# Swaps in a minibinder against ribosomal processing cysteine protease Prp

The target was the ribosomal processing cysteine protease Prp from an Acholeplasmataceae bacterium.

Target sequence: MITYKQSFNQKNLESITISGHALFAPYGEDIVCAAVSTAVIMTINAIEKLNEKENIKVDLKEGYVKITVSKLTEVVRGLLENLIYSLDDIKSQFPKYLKEE

Starting minibinder: SRRERLERLLRLNSSSALFIAVFGNTLLVRRGDGSYEFVDVDLNDKEEVVAVLRSAFSKRSPETAERLYDIFFKIYKSNREVLKELGI

Predicted structure:
């Protein structure tokens, strides 16, 4: 099971945390993990390519990512909201393997 | 850098023998033997991308590769729509 959670400071997005492992398929067939990893990495890459890397902090370890906002710009807001949109869509397709907390 | 992006992906999905991520128009393919390769693709070319996904998932049904493409493409397109709204 993968979980994701948004944290807010007075309606301003403060962080997104994504953790766990999906057991959707046997070894080498984990489509849910691939989908979530793609959504996260594409979002981080876009933020970096738009020169907004210093406006977020990314903490990564096995089965865990936390994206913390240090400065909530339009770019950071739009891309992180789109990450949640993508995770919501994956959740709708794989509700046993991805949940929002 | 591509190496830095690879390290991030490995940390997110280190327990899987195979995973794929998209960096712009490039797929990162982790093969069953643990090796990696970067494959340049046109993400709008479903047949090309699905062929790469099928080659990486040697024990998968064709449906798995097509389902993965549909998910990846949706993420790619929604990301691009945000960039357009930002004037980029």
């Amino acid at each position: 099971m993968i979980t994701y959670k948004q944290s807010f400071n007075q309606k301003n997005l403060e962080s997104i945390t994504i953790s766990g492992h999906a057991l959707f398929a046997p070894y080498g067939e984990d489509i849910v993990c691939a989908a979530v990893s793609t959504a996260v990495i594409m979002t981080i890459n876009a933020i970096e390519k738009l020169n907004e890397k210093e406006n977020i902090k990314v903490d990564l370890k096995e089965g865990y990512v936390k994206i913390t906002v240090s400065k909530l710009t339009e770019v950071v807001r739009g891309l992180l909201e789109n990450l949640i949109y993508s995770l919501d869509d994956i959740k709708s397709q794989f509700p046993k393997y991805l949940k929002e907390e | 850098s591509r190496r830095e992006r690879l390290e991030r992906l490995l940390r997110l999905n280190s327990s899987s023998a195979l995973f794929i991520a998209v960096f712009g128009n490039t797929l990162l393919v982790r093969r069953g033997d643990g090796s990696y390769e970067f494959v340049d693709v046109d993400l709008n070319d479903k047949e090309e991308v699905v062929a790469v996904l099928r080659s990486a998932f040697s024990k998968r049904s064709p449906e798995t590769a097509e389902r993965l493409y549909d998910i990846f493409f949706k993420i790619y397109k929604s990301n691009r729509e945000v960039l357009k709204e930002l004037g980029i």

Every structure and effect described here was computed, and nothing rests on a binding measurement.

## Step 1: p.Phe23Asp/p.Ser78Asn

The pair p.Phe23Asp/p.Ser78Asn was predicted to leave binding essentially unchanged, so the starting design remained the incumbent. Binder loop residue Phe23 had rested on target Asn45, whereas the aspartate lay against target Lys49. In binder helix 3, Asn78 lost the serine's hydrogen bond to target Asn82, but neighbouring Asn79 picked one up, perhaps compensating.

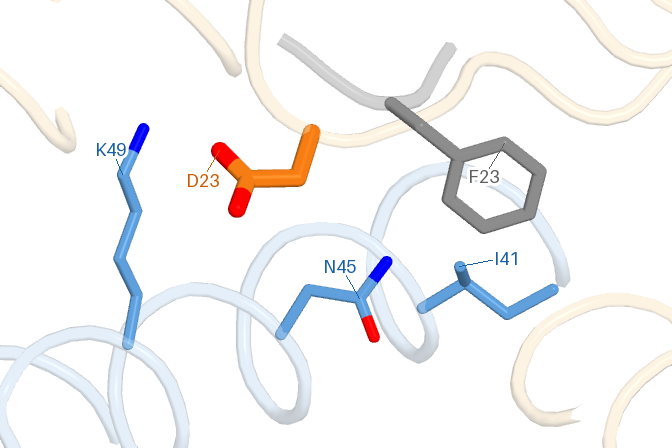
The p.Phe23Asp swap near target Ile41, Asn45 and Lys49, with the old side chain gray, the new one orange and target residues blue. Each close-up shows one of several predicted models, with close polar atoms joined by dashes; only those that persist from model to model count as bonds in the text.

## Step 2: p.Ser16Asn/p.Leu68Ser

No real change in affinity was expected from p.Ser16Asn/p.Leu68Ser. Binder loop position 16 only grazed the target in either form. Serine at 68 gave up the leucine's packing on target Ile31 and Ala34, a loss possibly offset by binder Arg30 hydrogen-bonding to target Tyr27.

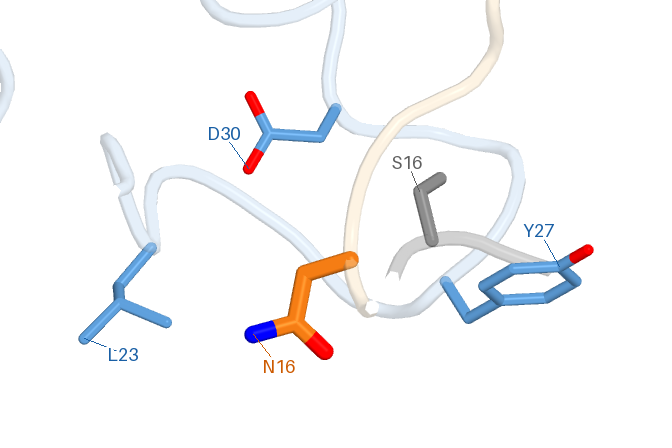
The p.Ser16Asn swap beside target Leu23, Tyr27 and Asp30.

## Step 3: p.Leu9Arg/p.Arg11His

Together, p.Leu9Arg/p.Arg11His were predicted to weaken binding greatly. In binder helix 1, Arg9 reached target Ile41 and Leu60 and formed a salt bridge with Glu48, where leucine had hardly made contact. His11 leaned on target Glu62 but lacked the arginine's backbone hydrogen bond to Gly63. These contacts did not readily explain so large a loss.

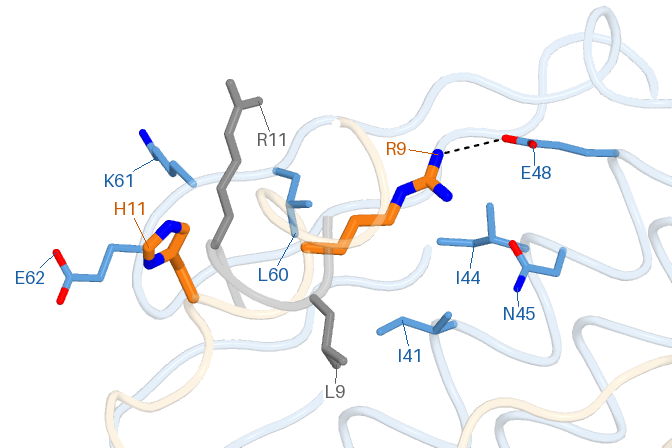
The p.Leu9Arg/p.Arg11His swaps with target residues including Ile41, Glu48, Leu60 and Glu62.

## Step 4: p.Leu68Glu/p.Ile71Ser

The combination p.Leu68Glu/p.Ile71Ser was expected to reduce affinity sharply, and the binder could not be placed reliably. Its Leu68 and Ile71 had covered a nonpolar patch of target Ile31, Ala34, Ala35 and Phe94. Serine at 68 had been tolerated, so the likely trouble was burying a charge there, losing the isoleucine, or both.

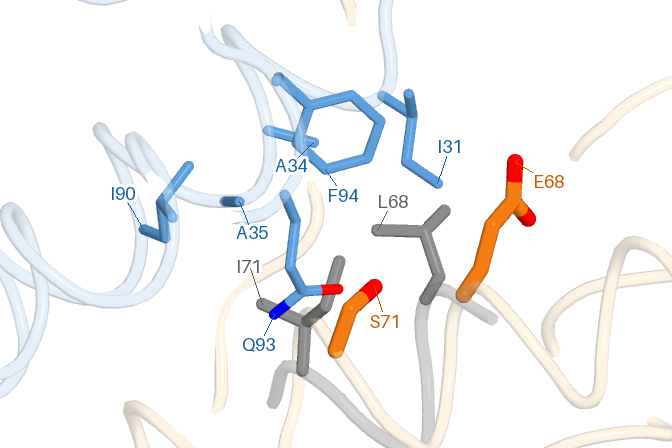
The p.Leu68Glu/p.Ile71Ser variant laid onto the earlier pose, near target Ile31, Ala34, Ala35 and Phe94.

## Step 5: p.Arg8Asn/p.Leu83Ala

Binding was predicted to weaken with p.Arg8Asn/p.Leu83Ala. Binder Asn8 still lay against target Leu60, as the arginine had, while Ala83 lost the leucine's light touch on target Leu50 and Leu79. The visible changes were small. Losing a long nonpolar side chain or putting helix-disfavouring asparagine into helix 1 may have mattered.

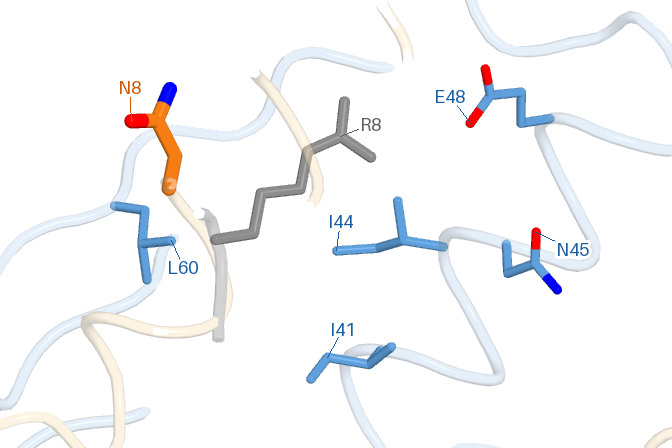
The p.Arg8Asn swap near target Ile44, Glu48 and Leu60.

## Step 6: p.Leu12Pro/p.Phe23Tyr/p.Phe72Tyr/p.Ile75Leu

The set p.Leu12Pro/p.Phe23Tyr/p.Phe72Tyr/p.Ile75Leu was predicted to weaken binding severely. Binder Leu12 had nestled against target Val40, Tyr64 and Val65, whereas proline merely brushed Glu62 and Gly63. Binder Tyr23 loosened from target Asn45, Tyr72 added a hydrogen bond to target Thr38, and Leu75 stayed well packed. Proline, which disrupts helices, was the leading suspect, though it was not tested alone.

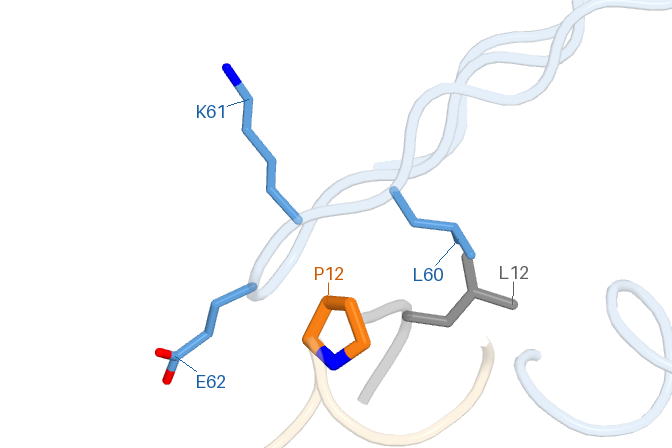
The p.Leu12Pro swap near target Leu60, Lys61 and Glu62, with the old binder laid onto the new pose.

## Step 7: p.Arg5Leu/p.Phe72Trp/p.Ile75Arg/p.Ser78Gln

A large drop in affinity was expected for p.Arg5Leu/p.Phe72Trp/p.Ile75Arg/p.Ser78Gln, and no dependable binding arrangement emerged. Binder Arg5 had made no lasting contact, but Phe72 had sat on target Thr38, Ile75 on Ala39 and Met42, and Ser78 against Asn82 and Tyr85. Three bulkier side chains, one charged, probably overcrowded this closely fitted face of helix 3.

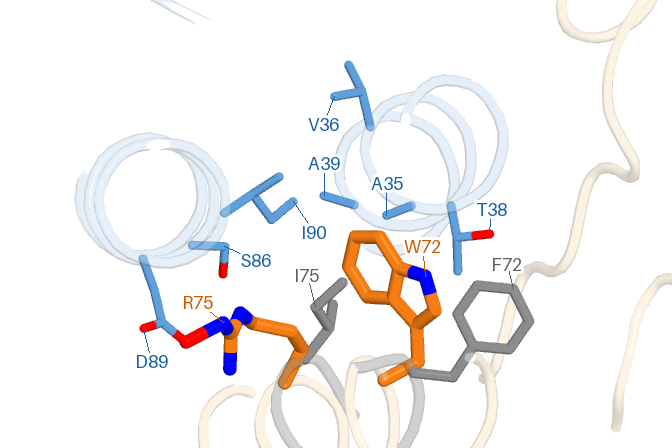
The p.Phe72Trp/p.Ile75Arg swaps with target residues including Ala35, Thr38, Ala39 and Ser86.

## Step 8: p.Val22Leu/p.Phe23Asp

The pair p.Val22Leu/p.Phe23Asp was expected to enhance affinity and became the incumbent. Binder Val22 had only skimmed target Thr38 and Met42. Leucine packed against both, and its backbone hydrogen-bonded to Thr38. Binder Asp23 now lay on target Ile41 and hydrogen-bonded to Asn45. Since the aspartate had brought no gain in step 1, the leucine's longer reach plausibly helped, alone or by reseating the loop.

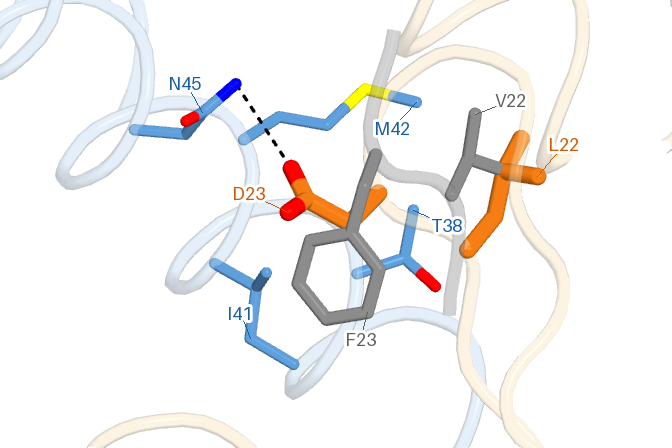
The p.Val22Leu/p.Phe23Asp swaps against target Thr38, Ile41, Met42 and Asn45.

## Step 9: p.Arg60Ile/p.Thr64Met

Predicted binding held steady with p.Arg60Ile/p.Thr64Met, which was not kept. Binder loop position 60 moved from target Tyr27 to Ile31, and Met64 added target Phe24 to the threonine's contact with Ile31. Extra nonpolar coverage here apparently bought little.

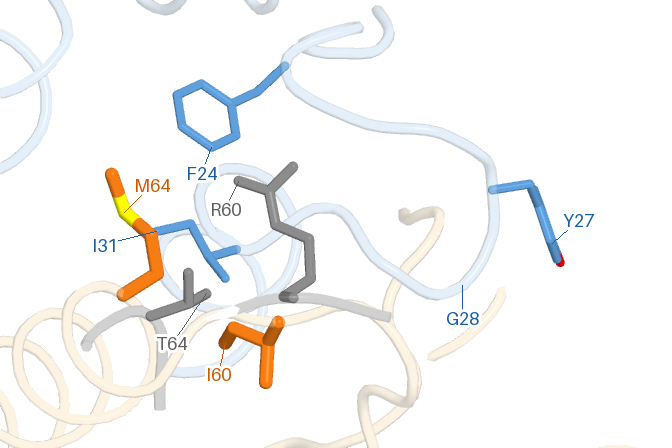
The p.Arg60Ile/p.Thr64Met swaps near target Phe24, Tyr27, Gly28 and Ile31.

## Step 10: p.Ile20Leu/p.Arg67Asn

With p.Ile20Leu/p.Arg67Asn, affinity was expected to stay about level, and the incumbent stood. On the binder's first strand, Leu20 settled onto target Ala34 and Ser37, where isoleucine had scarcely reached Ala34. The shorter Asn67 lost the arginine's packing on target Phe94. Gain and loss may have cancelled.

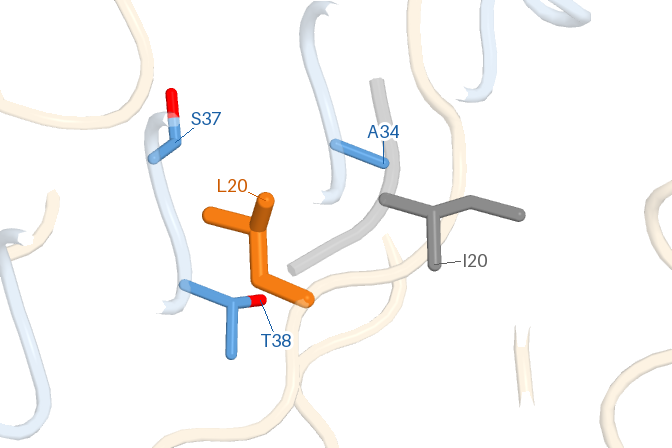
The p.Ile20Leu swap beside target Ala34, Ser37 and Thr38.

## Step 11: p.Arg60His/p.Ile75Val/p.Leu83Met/p.Leu86Lys

The swaps p.Arg60His/p.Ile75Val/p.Leu83Met/p.Leu86Lys were predicted to weaken binding. This came despite new contacts: binder His60 hydrogen-bonded to the backbone of target Glu29, Met83 reached target Ala46, Lys49 and Leu50, and Lys86 formed a salt bridge with target Glu74. Binder Val75 traded the isoleucine's contacts with target Ala35 and Thr38 for Met42, while Leu68 and Phe72 left target Ala34. A looser central fit may have outweighed the peripheral gains.

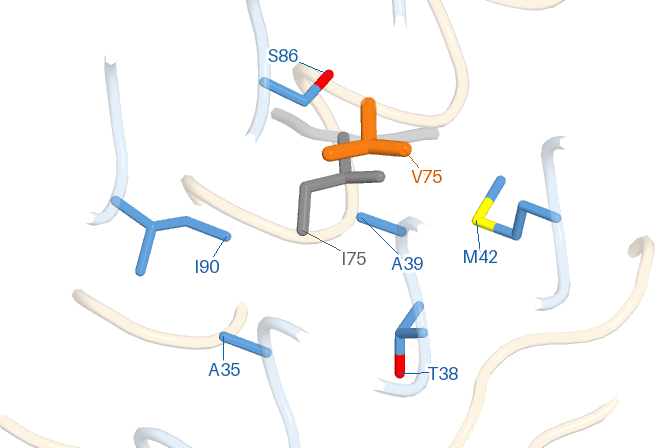
The p.Ile75Val swap among target residues including Ala35, Thr38, Ala39 and Met42.

## Step 12: p.Asp23Ser/p.Leu43Met/p.Ser78Asn/p.Ile88Val

Little difference in binding was predicted for p.Asp23Ser/p.Leu43Met/p.Ser78Asn/p.Ile88Val, and it was set aside. Binder Ser23 and Asn78 lost the hydrogen bonds to target Asn45 and Asn82, respectively, suggesting that neither was essential. Binder position 43 stayed clear of the target, and Val88 preserved the contact with target Leu50.

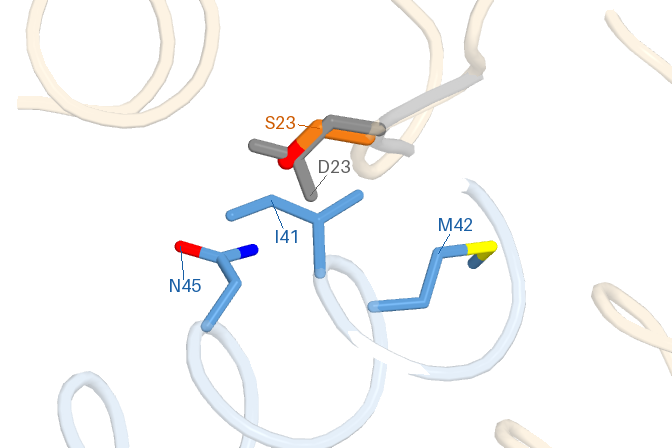
The p.Asp23Ser swap near target Ile41, Met42 and Asn45.

## Step 13: p.Asn44Asp/p.Arg60Leu/p.Ile71Leu/p.Phe72Ile

The set p.Asn44Asp/p.Arg60Leu/p.Ile71Leu/p.Phe72Ile was expected to leave affinity much as it was, so the incumbent stayed. Binder position 44 remained off the interface, and Leu60 left target Tyr27 to graze Ile31. Binder Leu71 still covered target Ala35 and Phe94, and Ile72 kept Thr38 while losing Ala34. Nonpolar replacements of equal or smaller size seemed acceptable at these two helix positions.

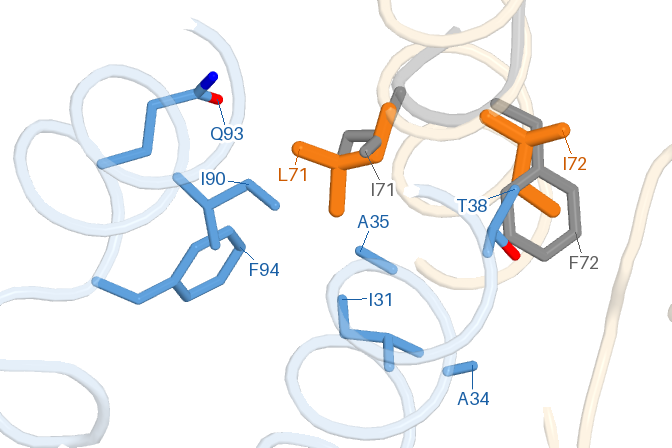
The p.Ile71Leu/p.Phe72Ile swaps over target residues including Ala34, Ala35, Thr38 and Phe94.

## Step 14: p.Ser14Phe/p.Lys74Arg

The pair p.Ser14Phe/p.Lys74Arg was predicted to strengthen binding and was carried forward. Binder loop residue Ser14 had made no lasting contact, but phenylalanine lay on target Gly63, where the absence of a side chain leaves room for a ring. Binder Arg74 retained the lysine's salt bridge to target Asp89. The backbones of binder Ala21 and Leu22 also gained hydrogen bonds to target Thr38 and Asn45, respectively. The ring seemed the likelier contributor, though neither swap was isolated.

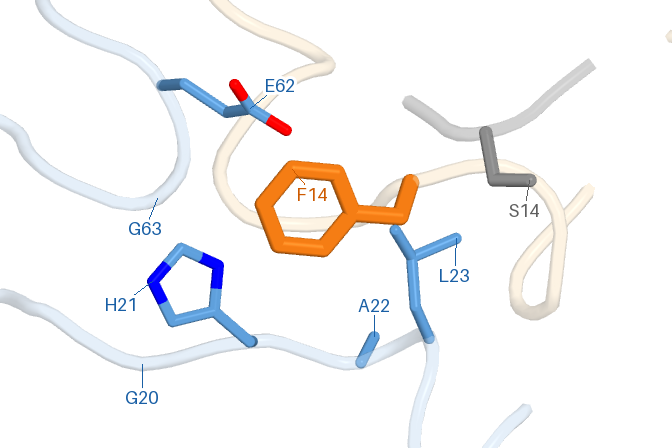
The p.Ser14Phe swap near target His21, Glu62 and Gly63, with the old binder laid onto the new pose.

## Step 15: p.Leu12His/p.Asn13Phe/p.Ala21Thr/p.Ser78Trp

Affinity was expected to fall with p.Leu12His/p.Asn13Phe/p.Ala21Thr/p.Ser78Trp. The binder shifted: its Phe13 packed on target Ile18, Tyr64 and Val65, His12 made backbone hydrogen bonds to target Glu62 and Gly63, and Phe14 moved from Gly63 to Cys33. Binder Trp78 spread across target Tyr85, Ser86 and Asp89, without the serine's bond to Asn82. The backbone bonds from binder positions 21 and 22 disappeared, so the new bulk may have cost the loop its seating.

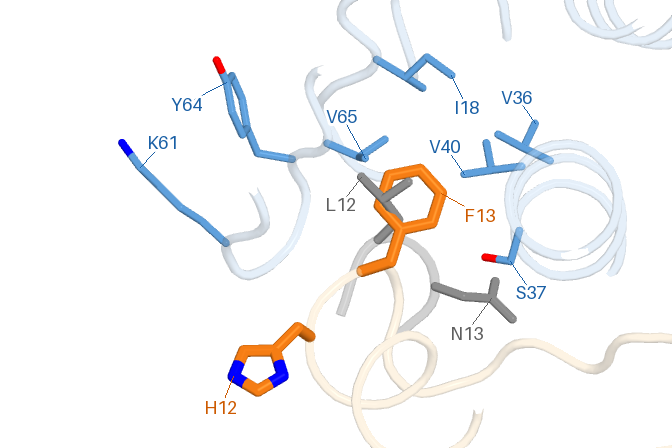
The p.Leu12His/p.Asn13Phe swaps near target Ile18, Tyr64 and Val65, with the old binder laid onto the new pose.

## Step 16: p.Leu6Met/p.Ile20Val/p.Asn79Tyr/p.Leu86Glu

The combination p.Leu6Met/p.Ile20Val/p.Asn79Tyr/p.Leu86Glu was predicted to weaken binding substantially. Binder Met6 remained marginal, Val20 lost target Ser37 and Thr38, and Tyr79 pressed onto target Met42, Ala46 and Leu79, which asparagine had only brushed. Binder Glu86 replaced the leucine's packing on target Glu74 and Val75 with a like charge near Glu74. That repulsion probably hurt, as may the renewed loss of the backbone bonds at binder positions 21 and 22.

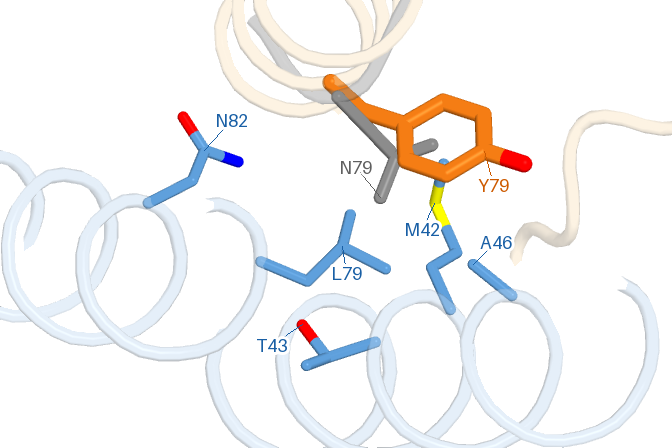
The p.Asn79Tyr swap among target Met42, Thr43, Ala46, Leu79 and Asn82.

## Step 17: p.Leu9Met/p.Leu10Arg/p.Ile20Ala/p.Arg60Tyr

An enhancement in affinity was expected from p.Leu9Met/p.Leu10Arg/p.Ile20Ala/p.Arg60Tyr, which became the incumbent. Binder Met9 kept target Ile41 and exchanged Leu60 for Asn45, while Leu12 took over Leu60. Binder Arg10, like the leucine, made no lasting contact and may simply have suited solvent better. Ala20 withdrew from target Ser37, Thr38 and Ile41, and Tyr60 left target Tyr27. The contacts offered no clear explanation for the gain.

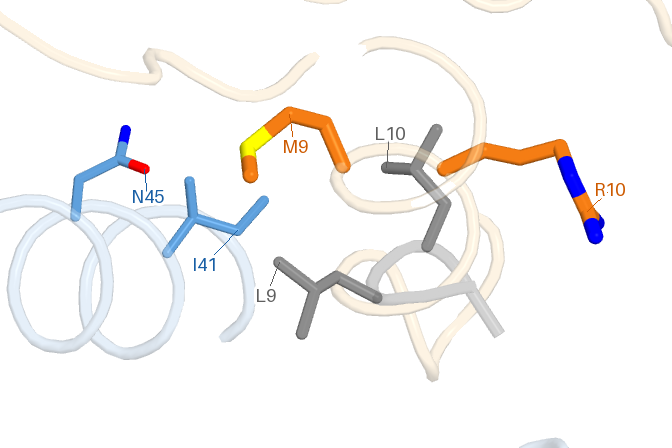
The p.Leu9Met/p.Leu10Arg swaps with target Ile41 and Asn45, the old binder laid onto the new pose.

## Step 18: p.Ile71Leu/p.Leu86Asn

Weaker binding was predicted for p.Ile71Leu/p.Leu86Asn. Binder Leu71 kept the contacts with target Ala35 and Phe94, as in step 13. Asn86 lost the leucine's packing on target Glu74 and Val75, and binder Val82 came off target Gly78. Position 86 was thus the likelier cause, consistent with the losses that accompanied lysine and glutamate there.

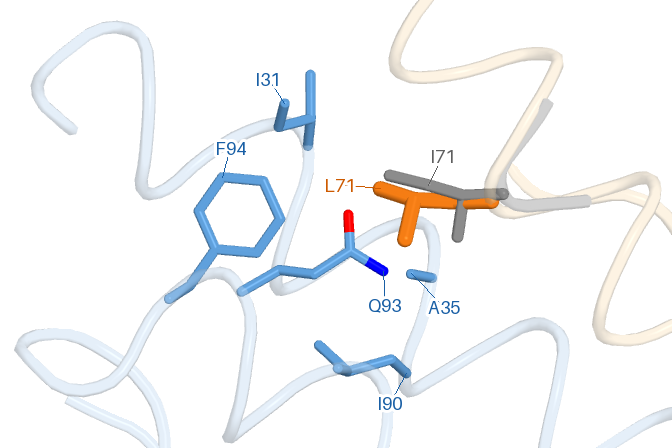
The p.Ile71Leu swap near target Ile31, Ala35, Ile90, Gln93 and Phe94.

## Step 19: p.Met9Leu/p.Arg67Lys/p.Leu68Phe/p.Leu83Gly

The swaps p.Met9Leu/p.Arg67Lys/p.Leu68Phe/p.Leu83Gly were expected to reduce affinity greatly. Binder Leu9 lost target Asn45, while Lys67 stayed on target Phe94. Binder Phe68 extended onto target Ala35, and Ile71 and Phe72 lost Ala35 and Ala34, respectively, as though the ring had wedged them away. Gly83 still grazed target Leu50 and Leu79, but glycine may have destabilised helix 3.

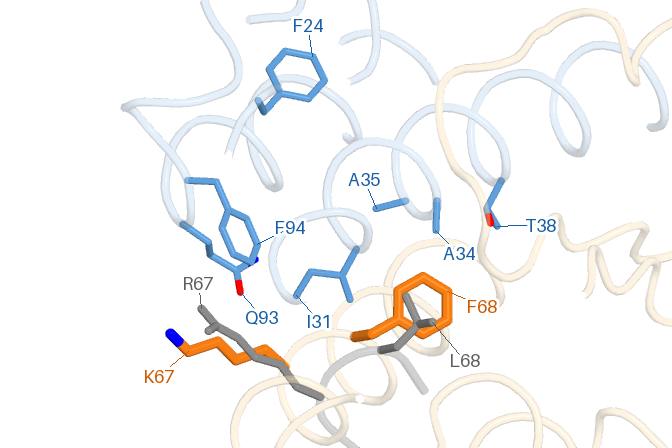
The p.Arg67Lys/p.Leu68Phe swaps near target Ile31, Ala34, Ala35 and Phe94.

## The final design and what the predictions favor

The best design was the incumbent from step 17, predicted with a confident interface to bind far more strongly than the start. It carried p.Leu9Met/p.Leu10Arg/p.Ser14Phe/p.Ile20Ala/p.Val22Leu/p.Phe23Asp/p.Arg60Tyr/p.Lys74Arg.

Final sequence: SRRERLERMRRLNFSSALFAALDGNTLLVRRGDGSYEFVDVDLNDKEEVVAVLRSAFSKYSPETAERLYDIFFRIYKSNREVLKELGI

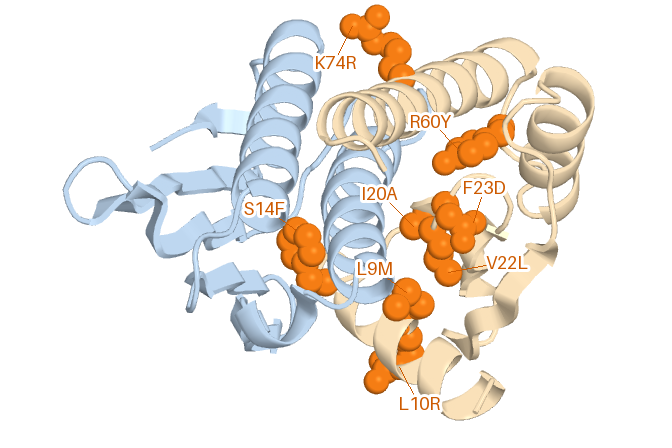
The whole final complex, with the target pale blue, the binder pale orange and side chains differing from the start as orange spheres.

The predictions favored a snug nonpolar face along binder helix 3. Leu68, Ile71, Phe72 and Ile75 covered target Ile31, Ala34, Ala35, Thr38, Ala39 and Phe94, and Tyr76 met target Met42. Further along, binder Val82, Leu86 and Ile88 rested on target Leu79, Val75 and Leu50, respectively. Binder position 74 suited a positive charge facing target Asp89, and position 78 a small polar residue near target Asn82.

The binder's first helix and the following segment supplied the rest. Nonpolar Met9, Leu12 and Leu22 gathered around target Ile41, and in the final model binder Phe14 lay among target Ile18, Val36, Tyr64 and Val65. The backbone at binder positions 21 and 22 hydrogen-bonded to target Thr38 and Asn45, while binder Arg8 and Asp23 paired with target Glu48 and Lys49.

Most swaps came in groups, so the cautions remain inferences. The predictions argued against charge or extra bulk at binder positions 68, 72 and 75, polar residues at 86, shortening 83, and proline at 12. They favored preserving the central fit and backbone hydrogen bonds over adding contacts at the edges.